The target is a transcription factor zinc-finger domain-containing protein from an unclassified Massilia, and the binder is a nanobody.

Target sequence: MEAYWYKVCPRCDGQGRLVICKRSDNGALFFHCDECEAAWNTAPEIGDPGKVFMGLDIPATRAGMDDIARHGWTQYAKKPYHK

Starting nanobody: EVQLVESGGGLVQPGGSLRLSCAASGFTDGVYSMSWVRQAPGKGLEWVSYINVRTGRTNYADSVKGRFTISRDNSKNTLYLQMNSLRAEDTASYYCARREDGEILRTVWGQGTLVTVSS

The predicted pose of the binder on its target:
Amino acid sequence: MEAYWYKVCPRCDGQGRLVICKRSDNGALFFHCDECEAAWNTAPEIGDPGKVFMGLDIPATRAGMDDIARHGWTQYAKKPYHK
Amino acid sequence: EVQLVESGGGLVQPGGSLRLSCAASGFTDGVYSMSWVRQAPGKGLEWVSYINVRTGRTNYADSVKGRFTISRDNSKNTLYLQMNSLRAEDTASYYCARREDGEILRTVWGQGTLVTVSS
């Protein structure tokens, strides 16, 4: 089962990768930094401090390609994610 | 199985210092990040700092950068947050958290420790 990441996290100085994740409660996709836990709901919002939320308290899974395609996010699924 | 227990909170005057501790048990191996997160009374959760325990890399929220230092004692499996130059707006319950890496994103939380900064 493959997961995907989009780009490096702007909040942690490029240390983390923004992984495409799916909320367990409603299935919505979001970007989640695998280091500092920063999260954004859409790609244009990435890096906006007014739009960031904390992904630590959101139950989620890493999104697979089926979910990514259903949400029209294939353009963001550029790199395979490995832990 | 994995447990996180925070300690070191209390009442302190503005400009003072405190060191918080987070003792981890039930897990000895693996690669994970650990974070400090705080919640001021009546507010949402605010990320404070993280450390990647494998690489030692750290980062801080802008609101605490230069004043707070996250560190870890490998021999005691304990995470620390040194808080200097404390301000009234730092008043909050402070939680340590550990993200477990896997297909399901899980976070283990401690119970929290209260820091009150008041003159």

Every structure here, and every gain, loss or tie in binding, is a computed estimate rather than a measurement; residues are numbered sequentially along each chain.

The first candidate changed the starting design, our first incumbent, at three places: S35A in CDR1, and A97D and G102V in CDR3. The binder's S35 had slight contact with the target's E37 and L56, A97 grazed L56, and the backbone of G102 hydrogen-bonded to R62. Once S35A, A97D and G102V are introduced, the predicted interaction between this binder and the target weakens greatly, so the incumbent stayed. The new side chains had no reliable modelled placement. One plausible cost is A97D, which puts a charge near nonpolar L56.

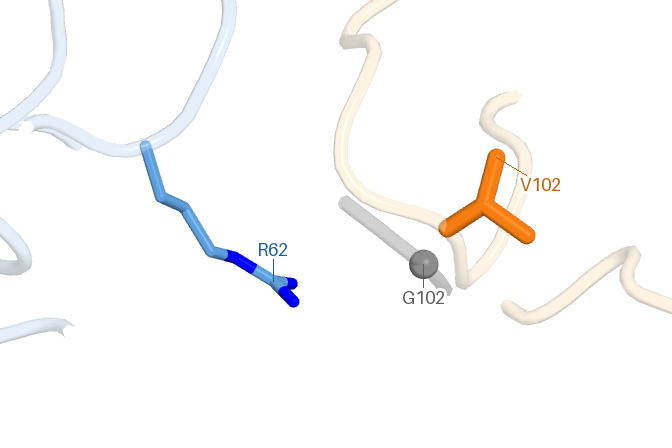
Close-up of G102V, with the old side chain in gray, the new one in orange and the target's R62 in blue. Here and below, any dashes link polar atoms that lie close in one sampled model; only those that persist from model to model count as bonds in the text.

The next candidate made four CDR3 replacements: R99Q, E103T, L105D and T107R. R99 had a salt bridge with the target's E37, a hydrogen bond to the backbone of G55 and packing against L56. E103 lightly touched M1, T61 and R62. L105 packed against A60 and R62 and paired backbone to backbone with A60, while T107 hydrogen-bonded to the backbone of L56 and packed there too. Versus the incumbent, this variant is probably the weaker binder by prediction, and it was dropped. Its contacts could not be modelled with confidence, but T107R would set a bulky charge against nonpolar L56, which may have hurt.

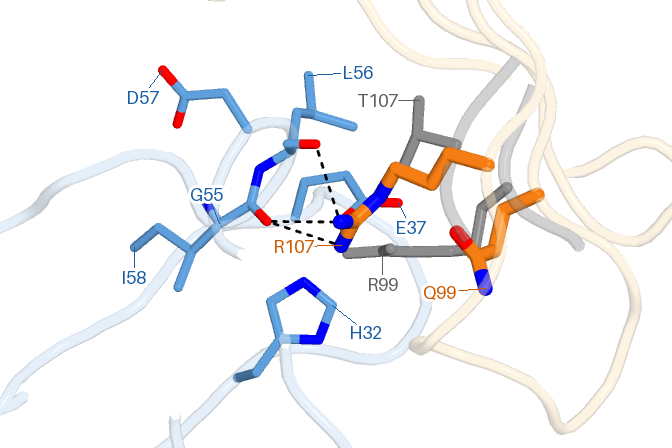
Close-up of R99Q and T107R, with the target's H32, E37, G55, L56, D57 and I58.

Another candidate combined Y50N and N59K in CDR2 with R99S and I104H in CDR3. Y50 packed against the target's C12, E35 and C36. N59 hydrogen-bonded to D13 and to the backbone of R11, R99 held the E37 salt bridge, and I104 brushed A60 and T61. I'd call this set a clear loser for binding the target, with a large predicted drop, and the incumbent remained. No trustworthy contacts emerged for the new residues. N59K does bring a positive charge toward the target's R11, so repulsion may have contributed.

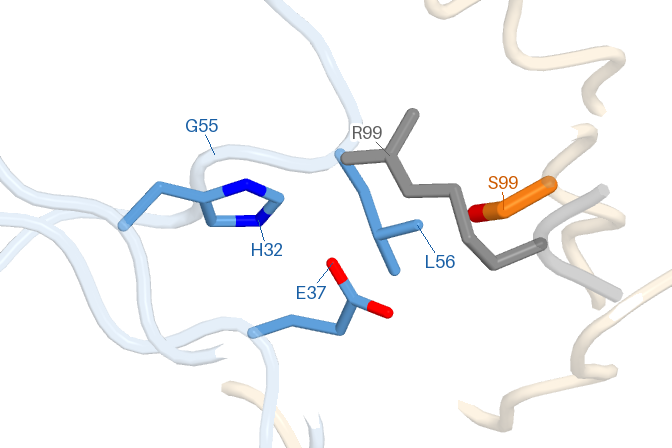
Close-up of R99S, with the target's H32, E37, G55 and L56.

Three methionines came next: R57M and N59M in CDR2, and R99M in CDR3. R57 packed against the target's Q15, N59 made its hydrogen bonds to D13 and the R11 backbone, and R99 bridged to E37 and reached G55 and L56. Binding to the target is what was examined for this variant, and the predicted result is a large loss relative to the incumbent, which was kept. The model gave no dependable position for any of the methionines, so the contacts don't explain which one did the damage.

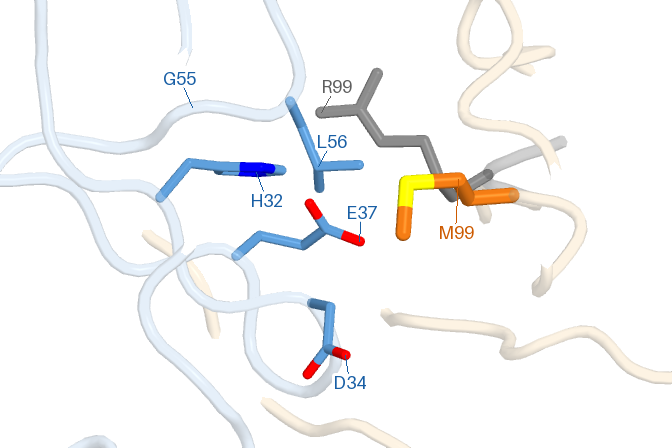
Close-up of R99M, with the variant laid onto the earlier design's pose and the target's H32, D34, E37, G55 and L56.

The following candidate carried S33D in CDR1, N52K in CDR2 and A97I in CDR3. S33 sat lightly against the target's D34 and E35, N52 hydrogen-bonded to E35 and packed on it, and A97 skimmed L56. Relative to the incumbent, this set seems to leave predicted complex formation with the target unaffected, and none of it was carried forward. D33 found no steady partner, while I97 packed on L56. K52 gained a salt bridge with E35 and a hydrogen bond to the D34 backbone, but it also sat near K83; attraction and repulsion may have roughly cancelled.

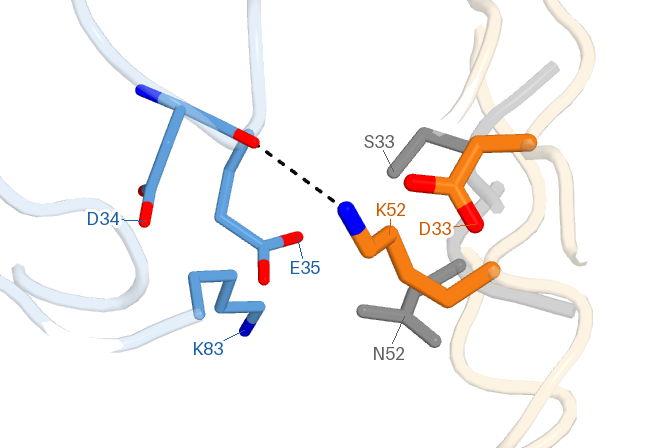
Close-up of N52K and S33D, with the target's D34, E35 and K83.

Then came R99Y, I104V and L105G, all in CDR3. R99 was the residue bridging to the target's E37, I104 had light contact with A60 and T61, and L105 packed on A60 and R62 while pairing with the A60 backbone. Once these replacements are introduced, the modelled interaction between this binder and the target weakens sharply, and the incumbent held. None of the three settled into a confident position. Glycine has no side chain to cover A60 and R62, so L105G is a reasonable suspect.

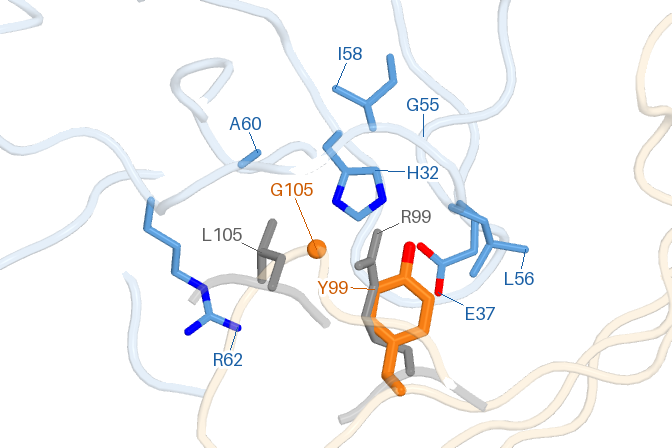
Close-up of R99Y and L105G, with the variant laid onto the earlier design's pose and the target's H32, E37, G55, L56, I58, A60 and R62.

Two leucines entered CDR2 in the next candidate, Y50L and N59L, alongside D101S in CDR3. Y50 packed on the target's C12, E35 and C36, N59 hydrogen-bonded to D13 and the R11 backbone, and D101 formed a salt bridge with R62. Versus the incumbent, this variant is probably an equally good binder by prediction, so the incumbent was unchanged. L50 packed on C36 and E37, L59 packed on C36, and S101 kept only a faint touch on R62. The added nonpolar contact may have paid for the lost polar ones.

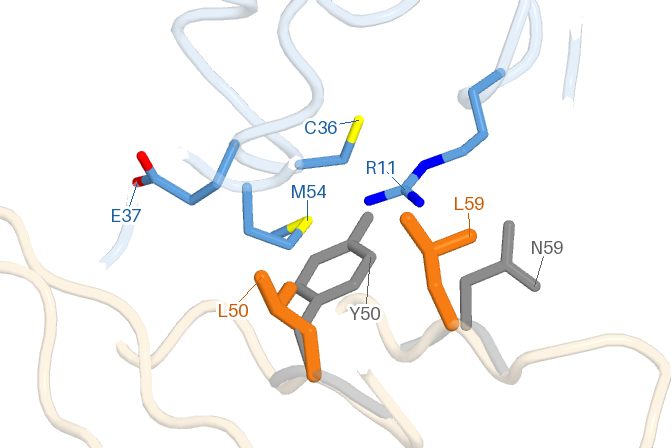
Close-up of Y50L and N59L, with the old binder laid onto the new pose and the target's R11, C36, E37 and M54.

Another candidate paired Y50L in CDR2 with R99L and L105M in CDR3. The old residues were Y50 on the target's C12, E35 and C36, R99 with its E37 salt bridge, and L105 on A60 and R62. I'd call this set a winner for binding the target, on the model's estimate, and all three replacements were carried forward. The pose shifted. L50 packed on C36 and E37, L99 packed on E37, and M105 kept its old contacts while adding C21 and L56. The longer methionine covering more nonpolar surface is a likely contributor, though the three changes can't be separated.

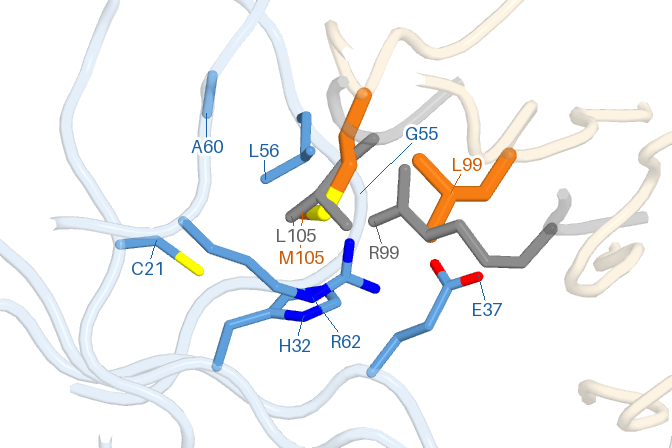
Close-up of L105M and R99L, with the target's C21, H32, E37, G55, L56, A60 and R62.

On the new incumbent, a candidate trimmed three side chains: L50I in CDR2, and L99V and T107A in CDR3. L50 packed on the target's C36 and E37, L99 on E37, and T107 on L56, with a hydrogen bond to that residue's backbone. Binding to the target is what was examined for this variant, and the predicted result is a loss relative to the incumbent, which stayed in place. I50 and V99 kept their partners. A107 still packed on L56, but alanine's side chain cannot hydrogen-bond, and that missing bond is the likeliest cost visible in the contacts.

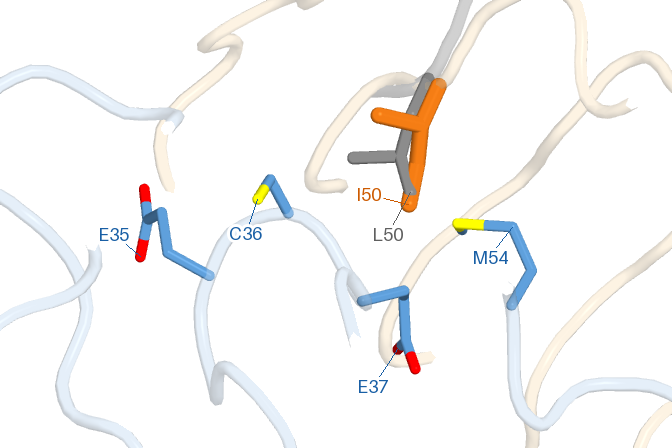
Close-up of L50I, with the target's E35, C36, E37 and M54.

CDR3 then took D101E, E103Y and M105I together. In this incumbent D101 formed salt bridges with both R62 and K83 of the target, E103 lightly touched T61, and M105 packed on C21, L56, A60 and R62. Relative to the incumbent, this set seems to strongly disfavor complex formation with the target, as computed, and it was set aside. E101 kept R62 but lost K83, Y103 packed on T61, and I105 held only L56 and A60. The shorter reach of isoleucine may explain part of the loss.

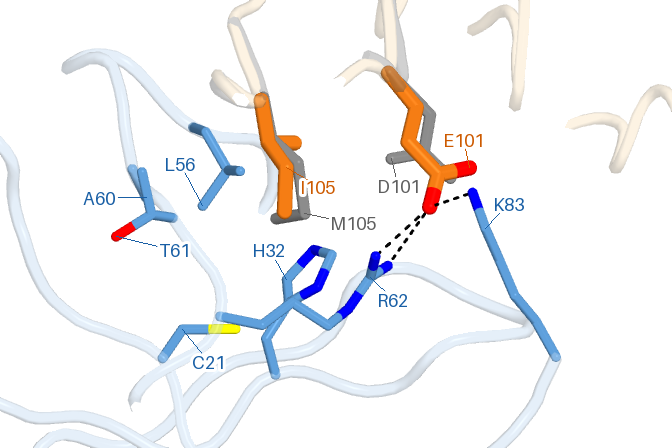
Close-up of M105I and D101E, with the target's C21, H32, L56, A60, T61, R62 and K83.

The next candidate returned tyrosine to CDR2 with L50Y and added D101P and I104V in CDR3. L50 packed on the target's C36 and E37, D101 bridged to R62 and K83, and I104 packed on P59. Once these are introduced, the predicted interaction between this binder and the target persists essentially unaltered, and the incumbent was retained. Y50 packed on C12, E35 and C36, P101 had no steady contact, and V104 only grazed P59, A60 and T61. Tyrosine's broader contact may have offset the lost salt bridges.

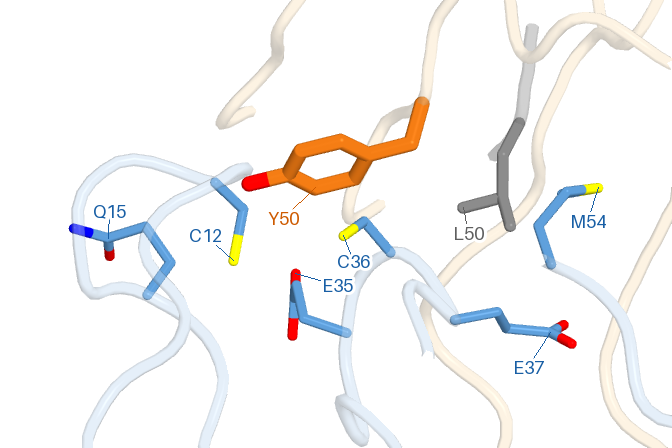
Close-up of L50Y, with the target's C12, Q15, E35, C36, E37 and M54.

A bulkier set followed: Y32R and S33Y in CDR1, with L99Y and I104F in CDR3. Y32 packed on the target's D34 and hydrogen-bonded to its backbone, S33 hydrogen-bonded to E37, L99 packed on E37 and I104 on P59. Versus the incumbent, this variant is probably much the weaker binder, by the model's reckoning, and nothing was kept. The new contacts could not be resolved. Tyrosine is far larger than serine, so crowding at position 33 is one possible cause.

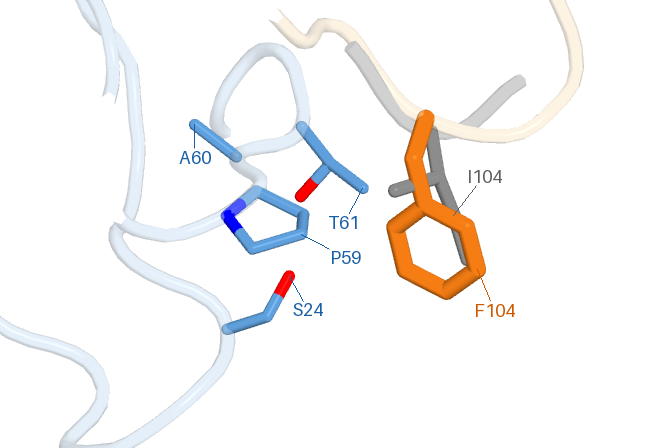
Close-up of I104F, with the target's S24, P59, A60 and T61.

Another candidate joined Y32E in CDR1 to E103L, I104F and R106L in CDR3. Y32 sat on the target's D34, E103 barely met T61, and both I104 and R106 packed on P59. I'd call this set a heavy loser for binding the target, again as a prediction, and the incumbent survived. The replacements had no believable placement. Y32E does put a negative charge where the binder met acidic D34, so repulsion is a fair inference.

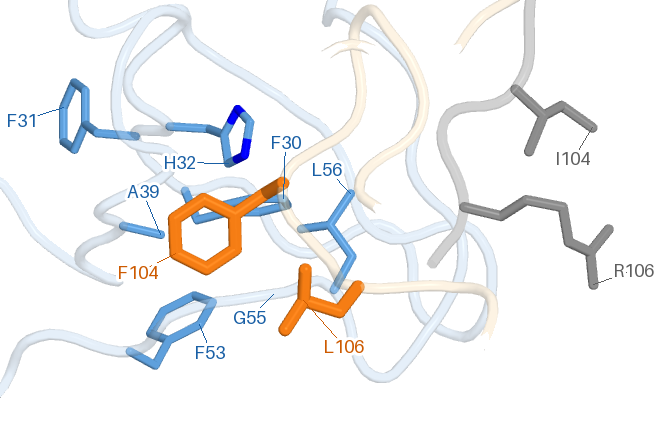
Close-up of I104F and R106L, with the variant laid onto the earlier design's pose and the target's F30, F31, H32, A39, F53, G55 and L56.

Next up were R57F in CDR2 and L99Y, M105G and R106I in CDR3. R57 now had a salt bridge with the target's E35 and packed on Q15, L99 packed on E37, M105 covered C21, L56, A60 and R62, and R106 lay on P59. Binding to the target is what was examined for this variant, and the predicted result is a large loss relative to the incumbent, which was left as it was. No firm contacts could be assigned. As with the earlier glycine at 105, removing the side chain there probably gave up useful packing.

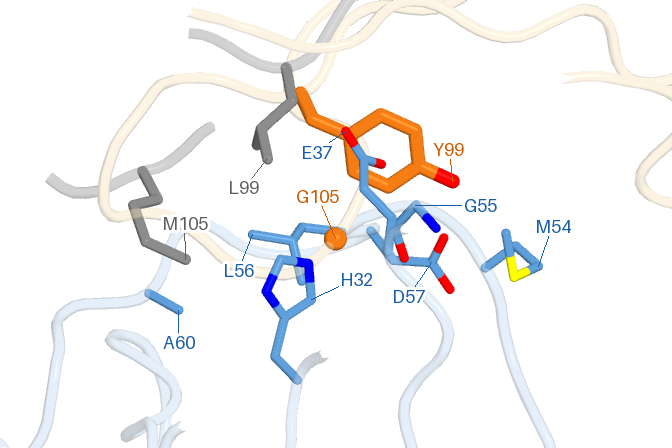
Close-up of M105G and L99Y, with the variant laid onto the earlier design's pose and the target's H32, E37, M54, G55, L56, D57 and A60.

The following candidate restored two original residues, L50Y in CDR2 and L99R in CDR3, and added E103P and M105I, also in CDR3. L50 packed on the target's C36 and E37, L99 on E37, E103 faintly on T61, and M105 on C21, L56, A60 and R62. Relative to the incumbent, this set seems to disfavor predicted complex formation with the target, and it went no further. R99 regained its E37 salt bridge and met H32 and D34, yet it lay close to K83. That like-charge clash may have undercut the gains; I105 also lost L56.

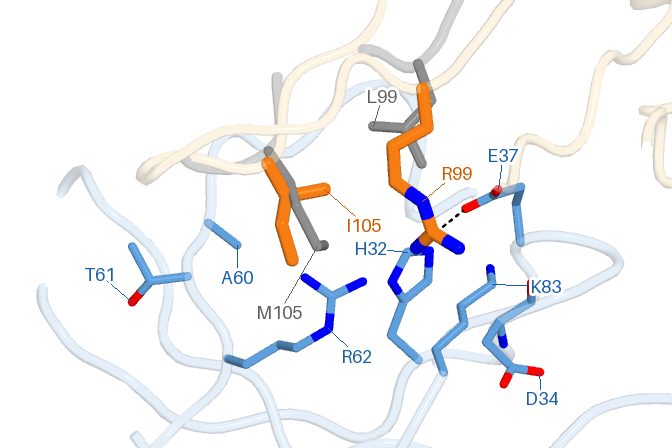
Close-up of M105I and L99R, with the target's H32, D34, E37, A60, T61, R62 and K83.

N52H in CDR2 came with G102Q, M105L and T107V in CDR3. N52 hydrogen-bonded to the backbone of the target's D34 and E35, G102 touched R62 lightly, M105 spanned C21, L56, A60 and R62, and T107 hydrogen-bonded to the L56 backbone. Once these are introduced, the predicted interaction between this binder and the target weakens severely, and the incumbent stood. The model offered no secure contacts. Valine's side chain cannot make threonine's hydrogen bond, which fits the earlier loss with alanine at 107.

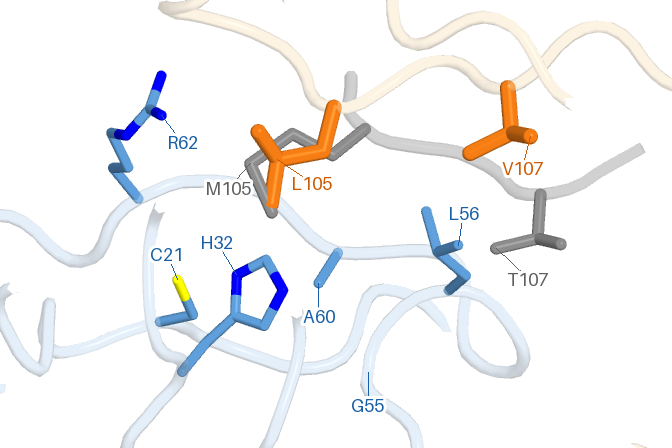
Close-up of M105L and T107V, with the target's C21, H32, G55, L56, A60 and R62.

The next set spanned all three loops: S33T in CDR1, R57Y in CDR2, and D101R and I104E in CDR3. S33 hydrogen-bonded to the target's E37, R57 bridged to E35, D101 bridged to R62 and K83, and I104 packed on P59. Versus the incumbent, this variant is probably the stronger binder by prediction, and all four replacements were carried forward. The pose shifted: T33 hydrogen-bonded to E35 and packed on C36, Y57 packed on C12, D13 and Q15, and E104 stayed on P59. R101 turned to D34 and E35, where its positive charge suits two acids, a plausible part of the gain.

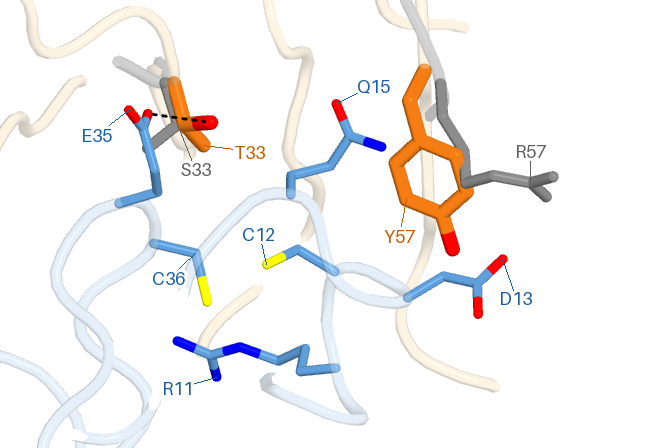
Close-up of R57Y and S33T, with the old binder laid onto the new pose and the target's R11, C12, D13, Q15, E35 and C36.

From there, a candidate tried T33N and S35F in CDR1 with Y57H in CDR2. T33 hydrogen-bonded to the target's E35 and packed on E35 and C36, S35 slightly touched C36 and M54, and Y57 packed on C12, D13 and Q15. I'd call this set a loser for binding the target by a wide predicted margin, and the incumbent was kept. N33 moved to E37 while still hydrogen-bonding to the E35 backbone, F35 packed on M54, and H57 had just a hydrogen bond to E35. The smaller histidine giving up tyrosine's packing may be part of the reason.

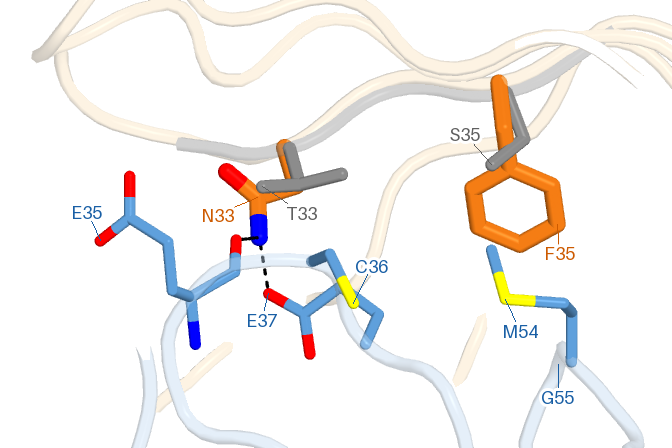
Close-up of T33N and S35F, with the old binder laid onto the new pose and the target's E35, C36, E37, M54 and G55.

Another candidate combined Y32H in CDR1, T55S in CDR2 and R101D in CDR3. The backbone of Y32 hydrogen-bonded to the target's E35, T55 hydrogen-bonded to Q15, and R101 bridged to D34 and E35. Binding to the target is what was examined for this variant, and the predicted result is a large gain over the incumbent; all three replacements were adopted. The pose shifted again. H32 packed on D34 and hydrogen-bonded to its backbone, S55 hydrogen-bonded to E35, and T33 moved to E37. D101 paired with R62 and K83, and an acid facing two basic residues is a sensible contributor, though not an isolated one.

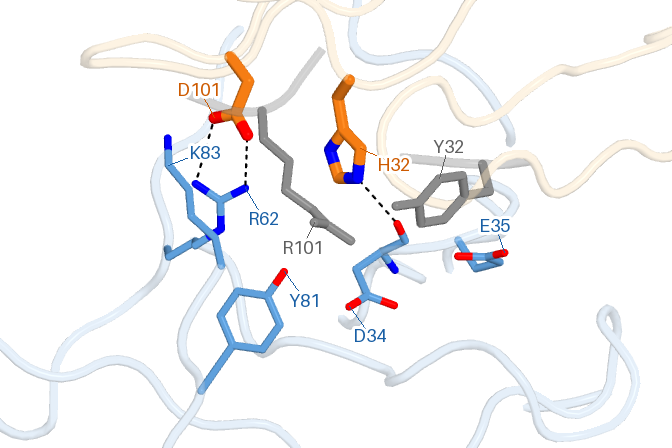
Close-up of R101D and Y32H, with the target's D34, E35, R62, Y81 and K83.

That candidate is the overall best, predicted to bind far more strongly than the starting design. It differs from the start at eight positions, since 101 ended as the original aspartate.

Final nanobody: EVQLVESGGGLVQPGGSLRLSCAASGFTDGVHTMSWVRQAPGKGLEWVSLINVRSGYTNYADSVKGRFTISRDNSKNTLYLQMNSLRAEDTASYYCARLEDGEEMRTVWGQGTLVTVSS

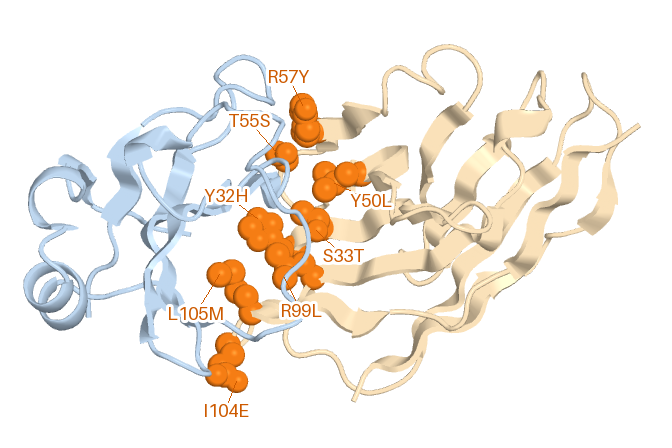
The whole final complex, with the target in pale blue, the binder in pale orange and the side chains that differ from the start as orange spheres.

So what does this target want from a binder? The predictions favor matching three kinds of surface. Toward the acidic stretch of D34, E35 and E37, they favor small or polar side chains that can hydrogen-bond: H32, T33, N52 and S55. Arginine or glutamate at 32, and tyrosine or asparagine at 33, appeared only in sets that lost badly.

Around C36, L56 and A60, the predictions favor nonpolar packing from L50, L99 and M105, with Y57 adding an aromatic face over C12, E35 and C36. Position 50 is tolerant, since tyrosine there was also part of a tie. Position 105 looks stricter: aspartate, glycine, isoleucine and a return to leucine all came in losing sets. T107 is worth keeping for its hydrogen bond to the L56 backbone; arginine, alanine and valine all arrived with losses.

Near R62 and K83, an acid at 101 is favored, and aspartate specifically, because glutamate came with a large loss. Still, serine and proline there each sat in a tied set, and arginine in a winning one, so the salt bridges help most in the right company. At 104, glutamate packing on P59 is favored over phenylalanine, which lost twice.

The main things to avoid are a positive charge near K83, a negative one near D34, and a bare glycine at 105. Because the replacements always came in groups, treat each of these as a strong hint and test it singly.